Interface edits to a nanobody against a helix-turn-helix transcriptional regulator

Target, a helix-turn-helix transcriptional regulator from Enterobacteriaceae (possibly one domain of it): MRPVHFSRYQLETAMSDTLMPITDVCAATGYKKPTIYEWMRDGKFPRPVKIGRSVRWPSSEVDAWIKDKITSCPRSGQQ

Starting nanobody: EVQLVESGGGVVQPGGSLRLSCVASRIDVEDDAIAWYRQTPGNQRDWLATIDDDGSTTYADSVKGRFTVSRDNAKNTVYLQMNSLRPEDTALYYCRDLFLDYWGQGTLVTVSS

Predicted starting complex, target first:
Amino acid sequence: MRPVHFSRYQLETAMSDTLMPITDVCAATGYKKPTIYEWMRDGKFPRPVKIGRSVRWPSSEVDAWIKDKITSCPRSGQQ
Amino acid sequence: EVQLVESGGGVVQPGGSLRLSCVASRIDVEDDAIAWYRQTPGNQRDWLATIDDDGSTTYADSVKGRFTVSRDNAKNTVYLQMNSLRPEDTALYYCRDLFLDYWGQGTLVTVSS
Repeated sequence: MRPVHFSRYQLETAMSDTLMPITDVCAATGYKKPTIYEWMRDGKFPRPVKIGRSVRWPSSEVDAWIKDKITSCPRSGQQ
Repeated sequence: EVQLVESGGGVVQPGGSLRLSCVASRIDVEDDAIAWYRQTPGNQRDWLATIDDDGSTTYADSVKGRFTVSRDNAKNTVYLQMNSLRPEDTALYYCRDLFLDYWGQGTLVTVSS
């Protein structure tokens, strides 16, 4: 099996973080603003970075949070 | 750098009212989530209320119906209206920029006869 060949553009995209507005954060997590903000104040959700007047969440941090919840929370029907 | 400055604290009798102000610089409060906290000696800071970027408000059960958070975007200021004050409300009151995790220096409220 030969190695996957990436163009310079694809390598840059695969290795770069993206900056999510709050609407994308809500869509990715499936939760609404009040819940996300409650978690942030309790230190249970990543905080955004400020870019000019805007705030954005690094996609890698949101993704890591999602993965942590998938692995650390009980699933329905388990004892 | 972002600065938050609380004011309006003082001494008030039980049953009285005070309005606290949180004036922000280098952020716009209308684009941020601003929360109020209070702290008594030897304890953690307790969350009281939040006004978020769309103007929605939330409150801790301990202050619902007595405290109201609001803002004035033209003055870049968030307010905490505190009514029906009790001696248990005596504390140092802080505002917090929730997104960027900046805190003000606090304003002291004393409820005493």

The site on the target combined helix residues K33, Y37, M40 and R41 with a stretch of loop and strand running from R47 to W57. It offered nonpolar surface at Y37, M40, P48 and V55, and positive charge at K33, R41, R47, K50 and R53. In the starting model, the binder's CDR1 loop faced target K50 and R53, CDR2 faced K33 and Y37, and CDR3 covered the nonpolar patch.

All structures and binding outcomes here were computational predictions, and none was measured. Each candidate was made from the best design so far, called the parent sequence, and compared with it. Every edit was to the binder, and numbering runs sequentially along each chain, not by an antibody scheme.

The first candidate combined A33G in CDR1 with L98G in CDR3. Binder A33 had rested against target Y37, while L98 had touched target Y37, M40 and R41 and made a backbone hydrogen bond to R47. The pair came out far behind in the prediction and was dropped. The binder could no longer be placed with confidence. Glycine probably removed packing surface and loosened the loops, though neither edit was tested alone.

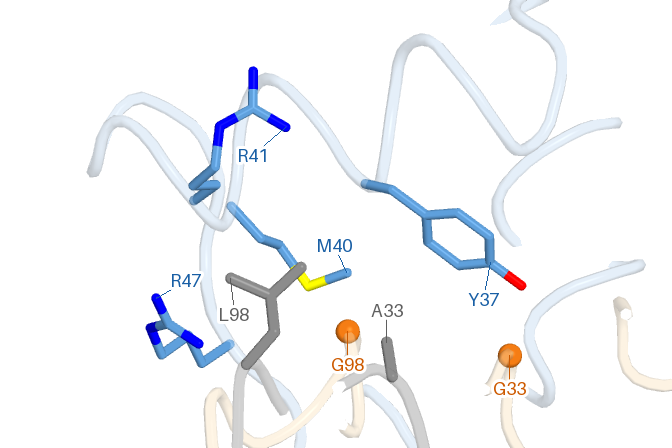
L98G and A33G with target Y37, M40, R41 and R47, showing old side chains in gray, new ones in orange and target residues in blue. Only one of the repeated predictions is pictured each time, with dashes for its possible hydrogen bonds; the discussion ignores those that don't recur across predictions.

D28Y replaced a CDR1 aspartate that had formed a salt bridge with target R53. The candidate ranked higher and became the parent sequence. Y28 lay against the same arginine. An aromatic ring can offer a broad face to arginine, and here that may have been worth more than a charge pair in an already acidic loop.

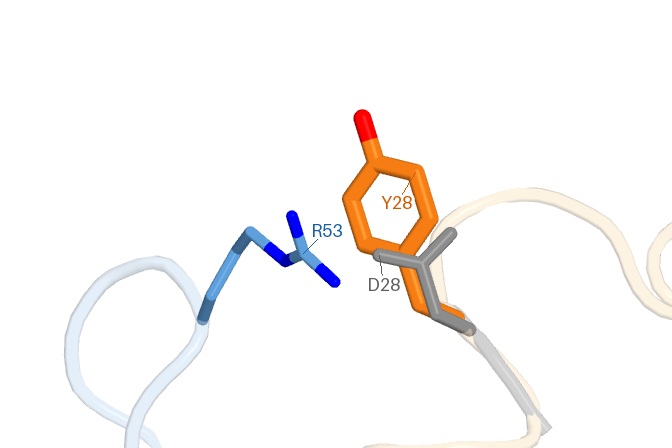
D28Y beside target R53.

D54L put leucine in place of a CDR2 aspartate that had paired with target K33. The edit was predicted to be harmful and was not kept. L54 hardly reached the lysine. Binder D52 picked up a salt bridge to K33, but this apparently did not make up for losing the acid at position 54.

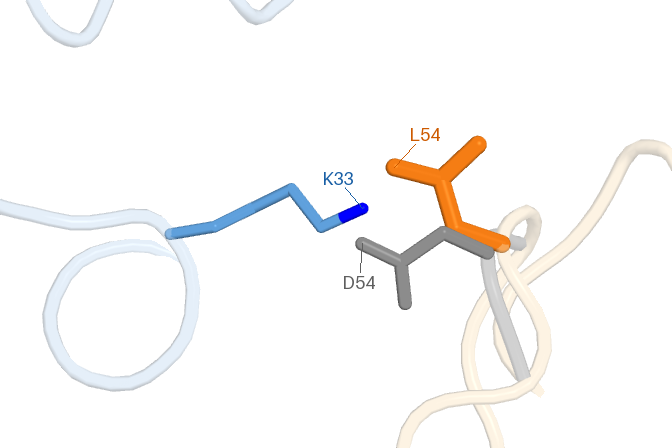
D54L beside target K33.

Next came I27Y in CDR1 together with R96W in CDR3. I27 had only grazed target K50. R96 had hydrogen-bonded to the backbone of target R41 while sitting near the like charge of R47. This candidate ranked lower and was set aside. Y27 still only grazed K50, W96 lay against R41 without the hydrogen bond, and binder D31 lost its salt bridge to target R53. Those losses may have outweighed any relief of repulsion, but the cost could not be assigned to one edit.

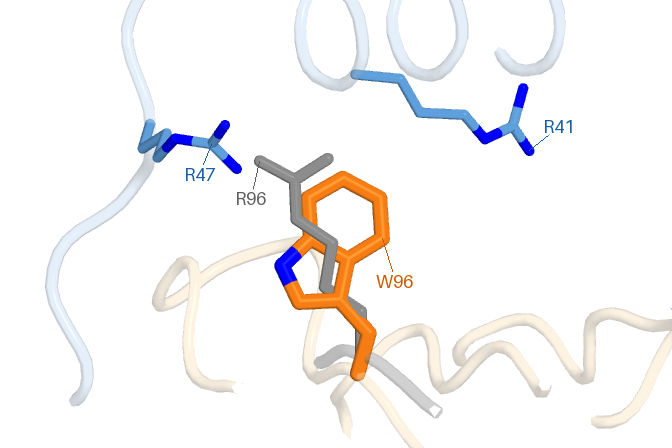
R96W with target R41 and R47.

D53E lengthened a CDR2 acid that had made a salt bridge with target K33 and a hydrogen bond to Y37. It came out ahead in the prediction and was carried forward alongside D28Y. E53 kept both interactions and also packed against Y37, while binder D52 gained a salt bridge to K33. The extra methylene probably let the side chain lie along the ring with its charge still in reach of the lysine.

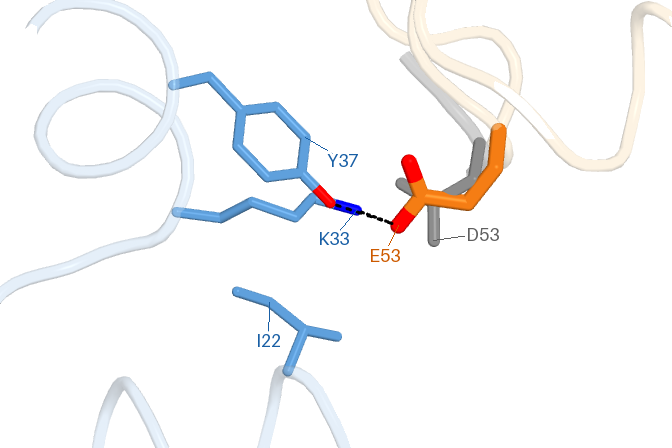
D53E with target I22, K33 and Y37.

F99Y added a hydroxyl to the CDR3 ring that had sat among target Y37, M40, P48 and V55. The prediction placed it behind the parent sequence, so F99 stayed. Y99 kept those neighbors, hydrogen-bonded to Y37 and reached target W57, and binder T58 met target P34. However, binder A33 and E53 no longer packed against Y37, and E53 lost its salt bridge to target K33. Accommodating the hydroxyl seemed to shift the binder at the expense of its other loops.

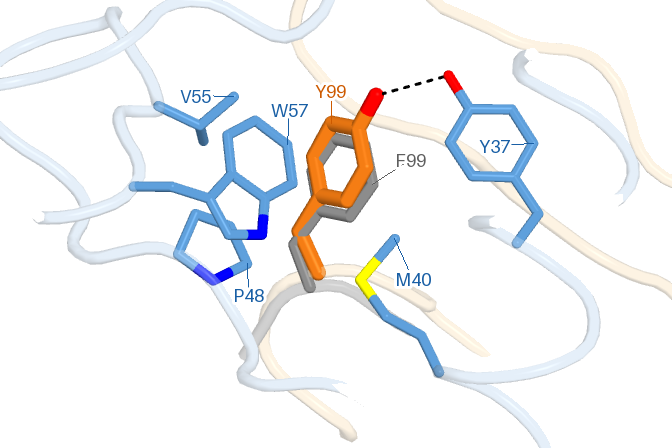
F99Y among target Y37, M40, P48, V55 and W57.

A33T in CDR1 was paired with D101W in CDR3. A33 had touched target Y37, and D101 had lain against target R47 and formed a salt bridge with it. The combination ranked far lower and was discarded. T33 and W101 each kept their neighbor, but the salt bridge disappeared, as did the backbone hydrogen bond from binder L98 to R47. Binder R96 was also no longer close to that arginine. Disturbed pairing around R47 was a plausible cause, although a cost from threonine could not be excluded.

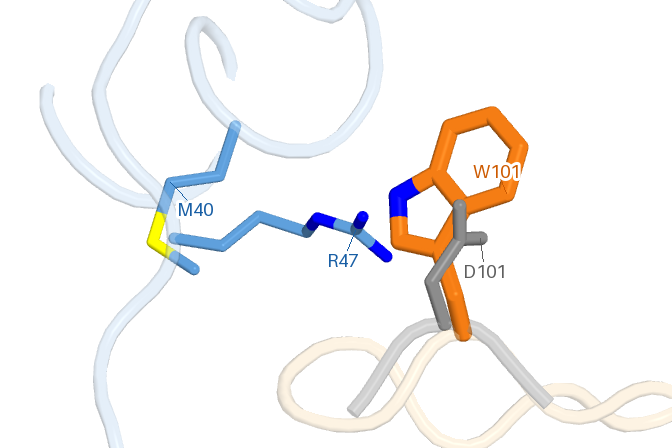
D101W with target M40 and R47.

L98M exchanged the CDR3 leucine that had contacted target Y37, M40 and R41 for an unbranched residue of similar size. It was predicted to be harmful, and the parent sequence stood. M98 touched the same residues, but the backbone hydrogen bond to target R47 was gone. The more flexible side chain may have held the loop less well in position for that bond.

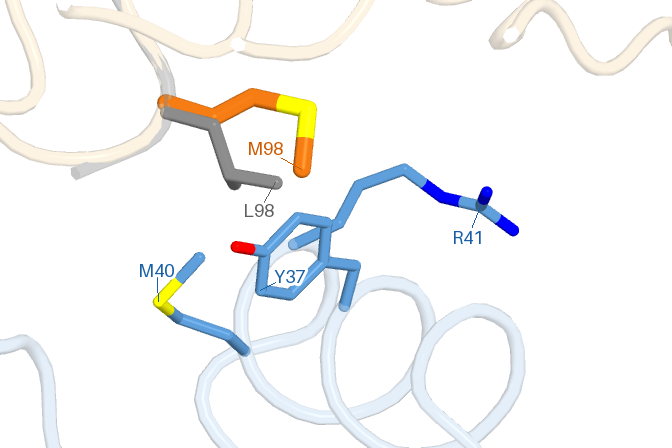
L98M with target Y37, M40 and R41.

In CDR1, D31W replaced an aspartate that had both packed against target R53 and paired with its charge. The candidate ranked lower and went no further. W31 still touched R53 and made a backbone hydrogen bond to target K50, but the salt bridge was lost. Binder Y28 also lost its packing on R53, E30 its salt bridge to R53, and A33 its contact with target Y37. The bulky ring probably disrupted the group of residues gathered around the arginine.

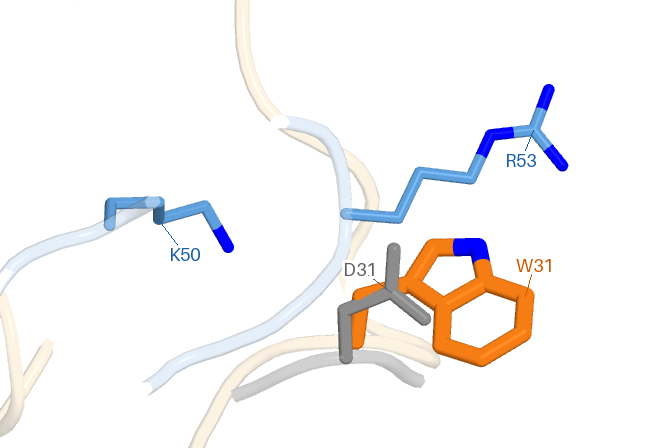
D31W with target K50 and R53.

D52F placed a ring in CDR2 where aspartate had bridged to target K33 and rested against Y37. This edit came out behind in the prediction and was dropped. F52 stayed against Y37 but could not pair with the lysine. Binder A33 and L98 lost their packing on Y37, and L98 also came away from target M40, which suggested crowding in addition to the lost charge.

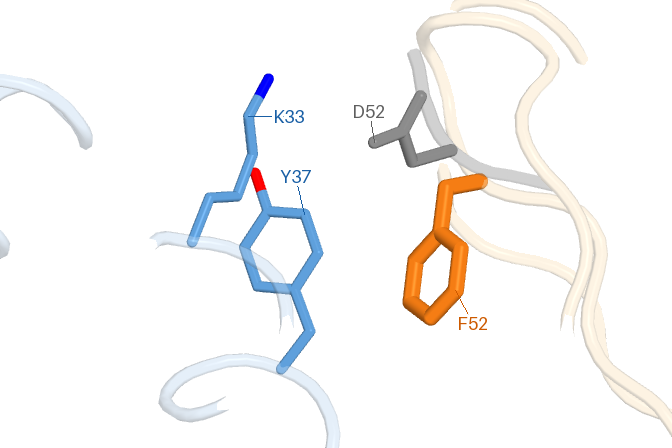
D52F with target K33 and Y37.

L98I and F99K changed adjacent CDR3 residues. Both had touched target Y37 and M40, with L98 also contacting R41 and R47, and F99 reaching P48 and V55. Together the edits were predicted to be harmful, and the candidate was not kept. I98 retained the backbone hydrogen bond to R47 and K99 hydrogen-bonded to Y37, but neither touched M40. Binder R96 gained packing on R41, while D31 and E53 lost theirs on target R53 and Y37, respectively. A positive charge in the nonpolar patch of a basic site was a likely liability, though F99K was not tested alone.

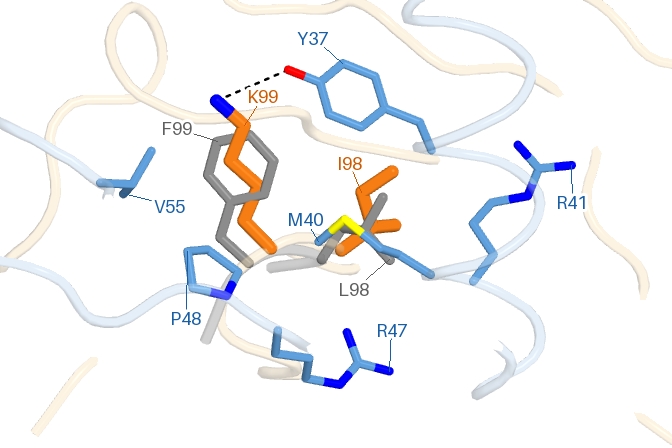
F99K and L98I with target Y37, M40, R41, R47, P48 and V55.

Another CDR3 candidate carried L98R and L100D. L98 had covered target Y37, M40 and R41, and L100 had leaned on target K50. It ranked far below the parent sequence and was discarded. The model gave no reliable placement from which to read new contacts. Charged residues probably could not replace the leucines' nonpolar packing, and R98 may also have been repelled by target R41 and R47.

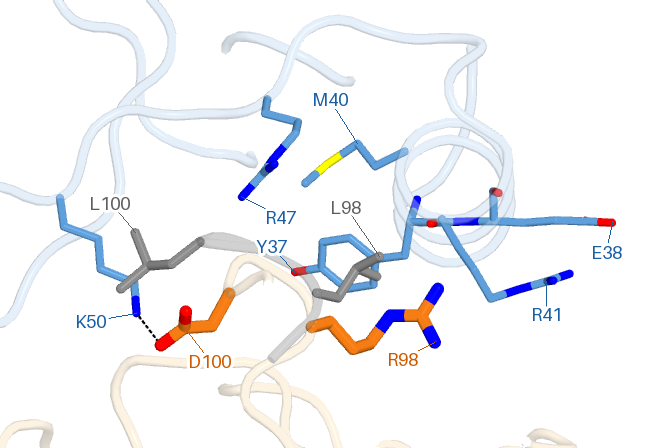
L98R and L100D with target Y37, E38, M40, R41, R47 and K50.

The same leucines were then changed by L98I and L100F, the first at the contact with target Y37, M40 and R41 and the second beside K50. This pair ranked higher, and both edits entered the parent sequence. I98 gave up M40 but kept Y37, R41 and the backbone hydrogen bond to target R47. F100 spread across target P48, V49 and K50. That wider nonpolar coverage could explain the gain, although neither edit was made alone.

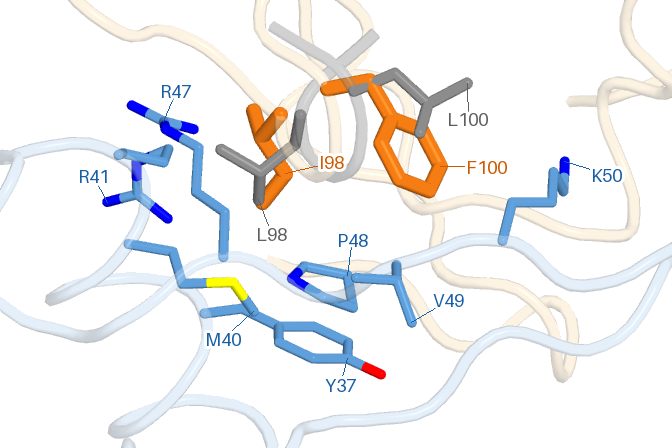
L98I and L100F with target Y37, M40, R41 and R47 through K50.

F100M swapped the CDR3 ring lying across target P48, V49 and K50 for a flexible nonpolar chain. The edit was predicted to be harmless, ranking about level, and F100 was retained. M100 touched P48 and K50 but not V49. Neither aromaticity nor the V49 contact therefore seemed essential, while reaching P48 may have mattered more.

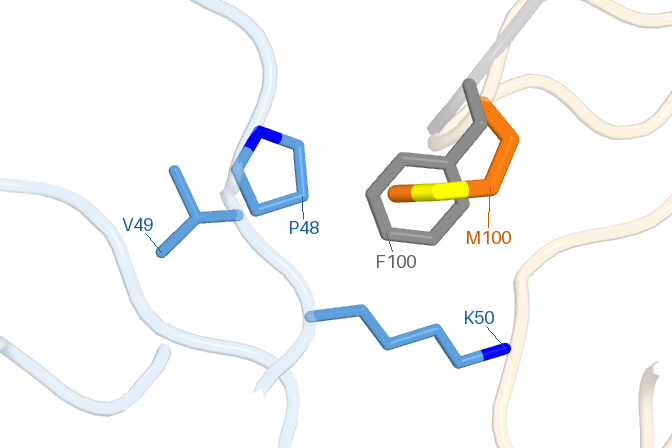
F100M with target P48, V49 and K50.

D52T put a small neutral residue in place of the CDR2 aspartate that had paired with target K33 and touched Y37. It came out behind in the prediction, so D52 stayed. T52 kept the Y37 contact without the salt bridge. In CDR1, D31 stopped packing against target R53 and D32 lost a salt bridge to target K50. Since both a small and a large neutral residue ranked lower at position 52, the charge itself probably mattered.

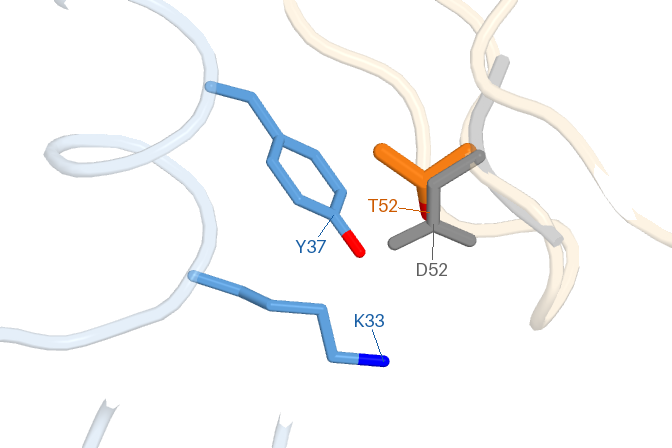
D52T with target K33 and Y37.

D54E extended another CDR2 acid that had formed a salt bridge with target K33. The ranking was essentially unchanged, and the parent sequence kept D54. E54 made the same salt bridge. Taken with D54L, this suggested that the position needed negative charge but tolerated either length.

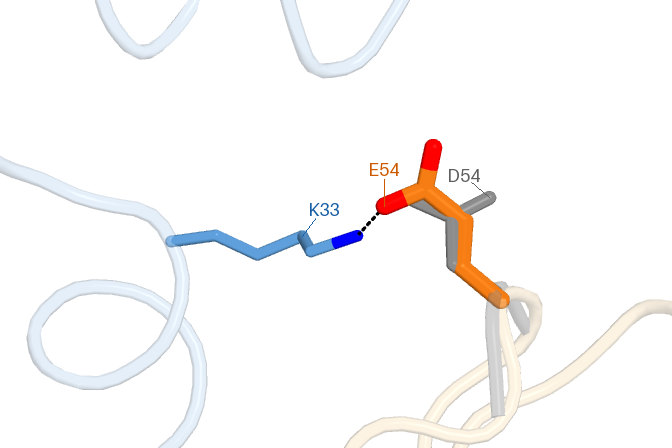
D54E beside target K33.

D31N replaced the CDR1 aspartate that had packed and paired with target R53 by its neutral amide. The candidate ranked lower and was not adopted. N31 hydrogen-bonded to the backbone of R53 instead. Binder R26 gained a backbone hydrogen bond to target K50 as D32 lost its salt bridge there, and F100 traded target P48 for V55. Asparagine is close to aspartate in size, so this result and D31W both pointed to a need for the charge.

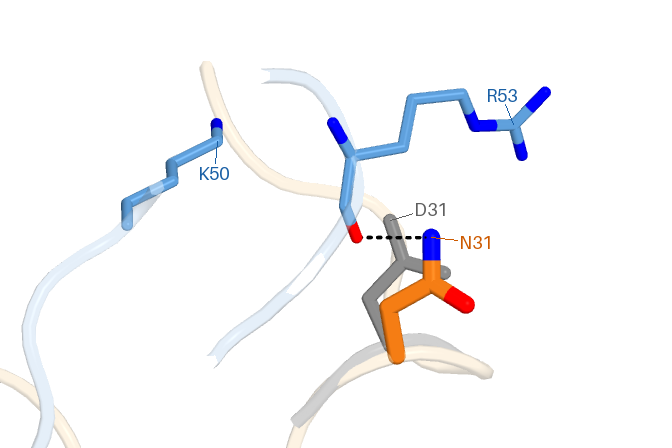
D31N with target K50 and R53.

The best design overall carried D28Y, D53E, L98I and L100F. It came out far ahead of the starting nanobody in the prediction, and its interface was modelled with confidence.

Final sequence: EVQLVESGGGVVQPGGSLRLSCVASRIYVEDDAIAWYRQTPGNQRDWLATIDEDGSTTYADSVKGRFTVSRDNAKNTVYLQMNSLRPEDTALYYCRDIFFDYWGQGTLVTVSS

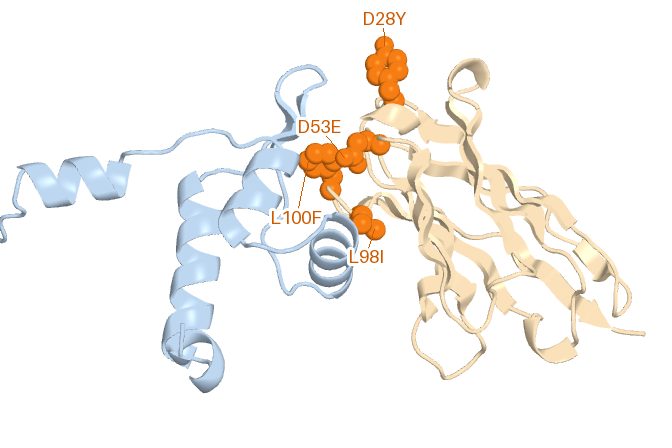
The whole final complex, with the target in pale blue, the binder in pale orange and side chains that differ from the start as orange spheres.

For this target, the predictions favored a nonpolar CDR3 center flanked by acids. Binder position 98 suited a branched nonpolar residue, leucine or isoleucine, that preserved the backbone hydrogen bond to target R47. Position 99 did best as phenylalanine against target Y37, M40, P48, V55 and W57, and position 100 as phenylalanine or methionine reaching P48 and K50. Around target K33, the predictions favored acids at binder positions 52, 53 and 54, with glutamate at 53 and either acid at 54. Around target R53, they favored tyrosine at binder position 28 and aspartate at 31. Binder A33, R96 and D101 appeared worth keeping, though that evidence came only from paired edits. The predictions disfavored neutralizing binder positions 31, 52 or 54, placing methionine at 98 or a hydroxyl at 99, and combinations that brought glycine or charge into positions 98 to 100.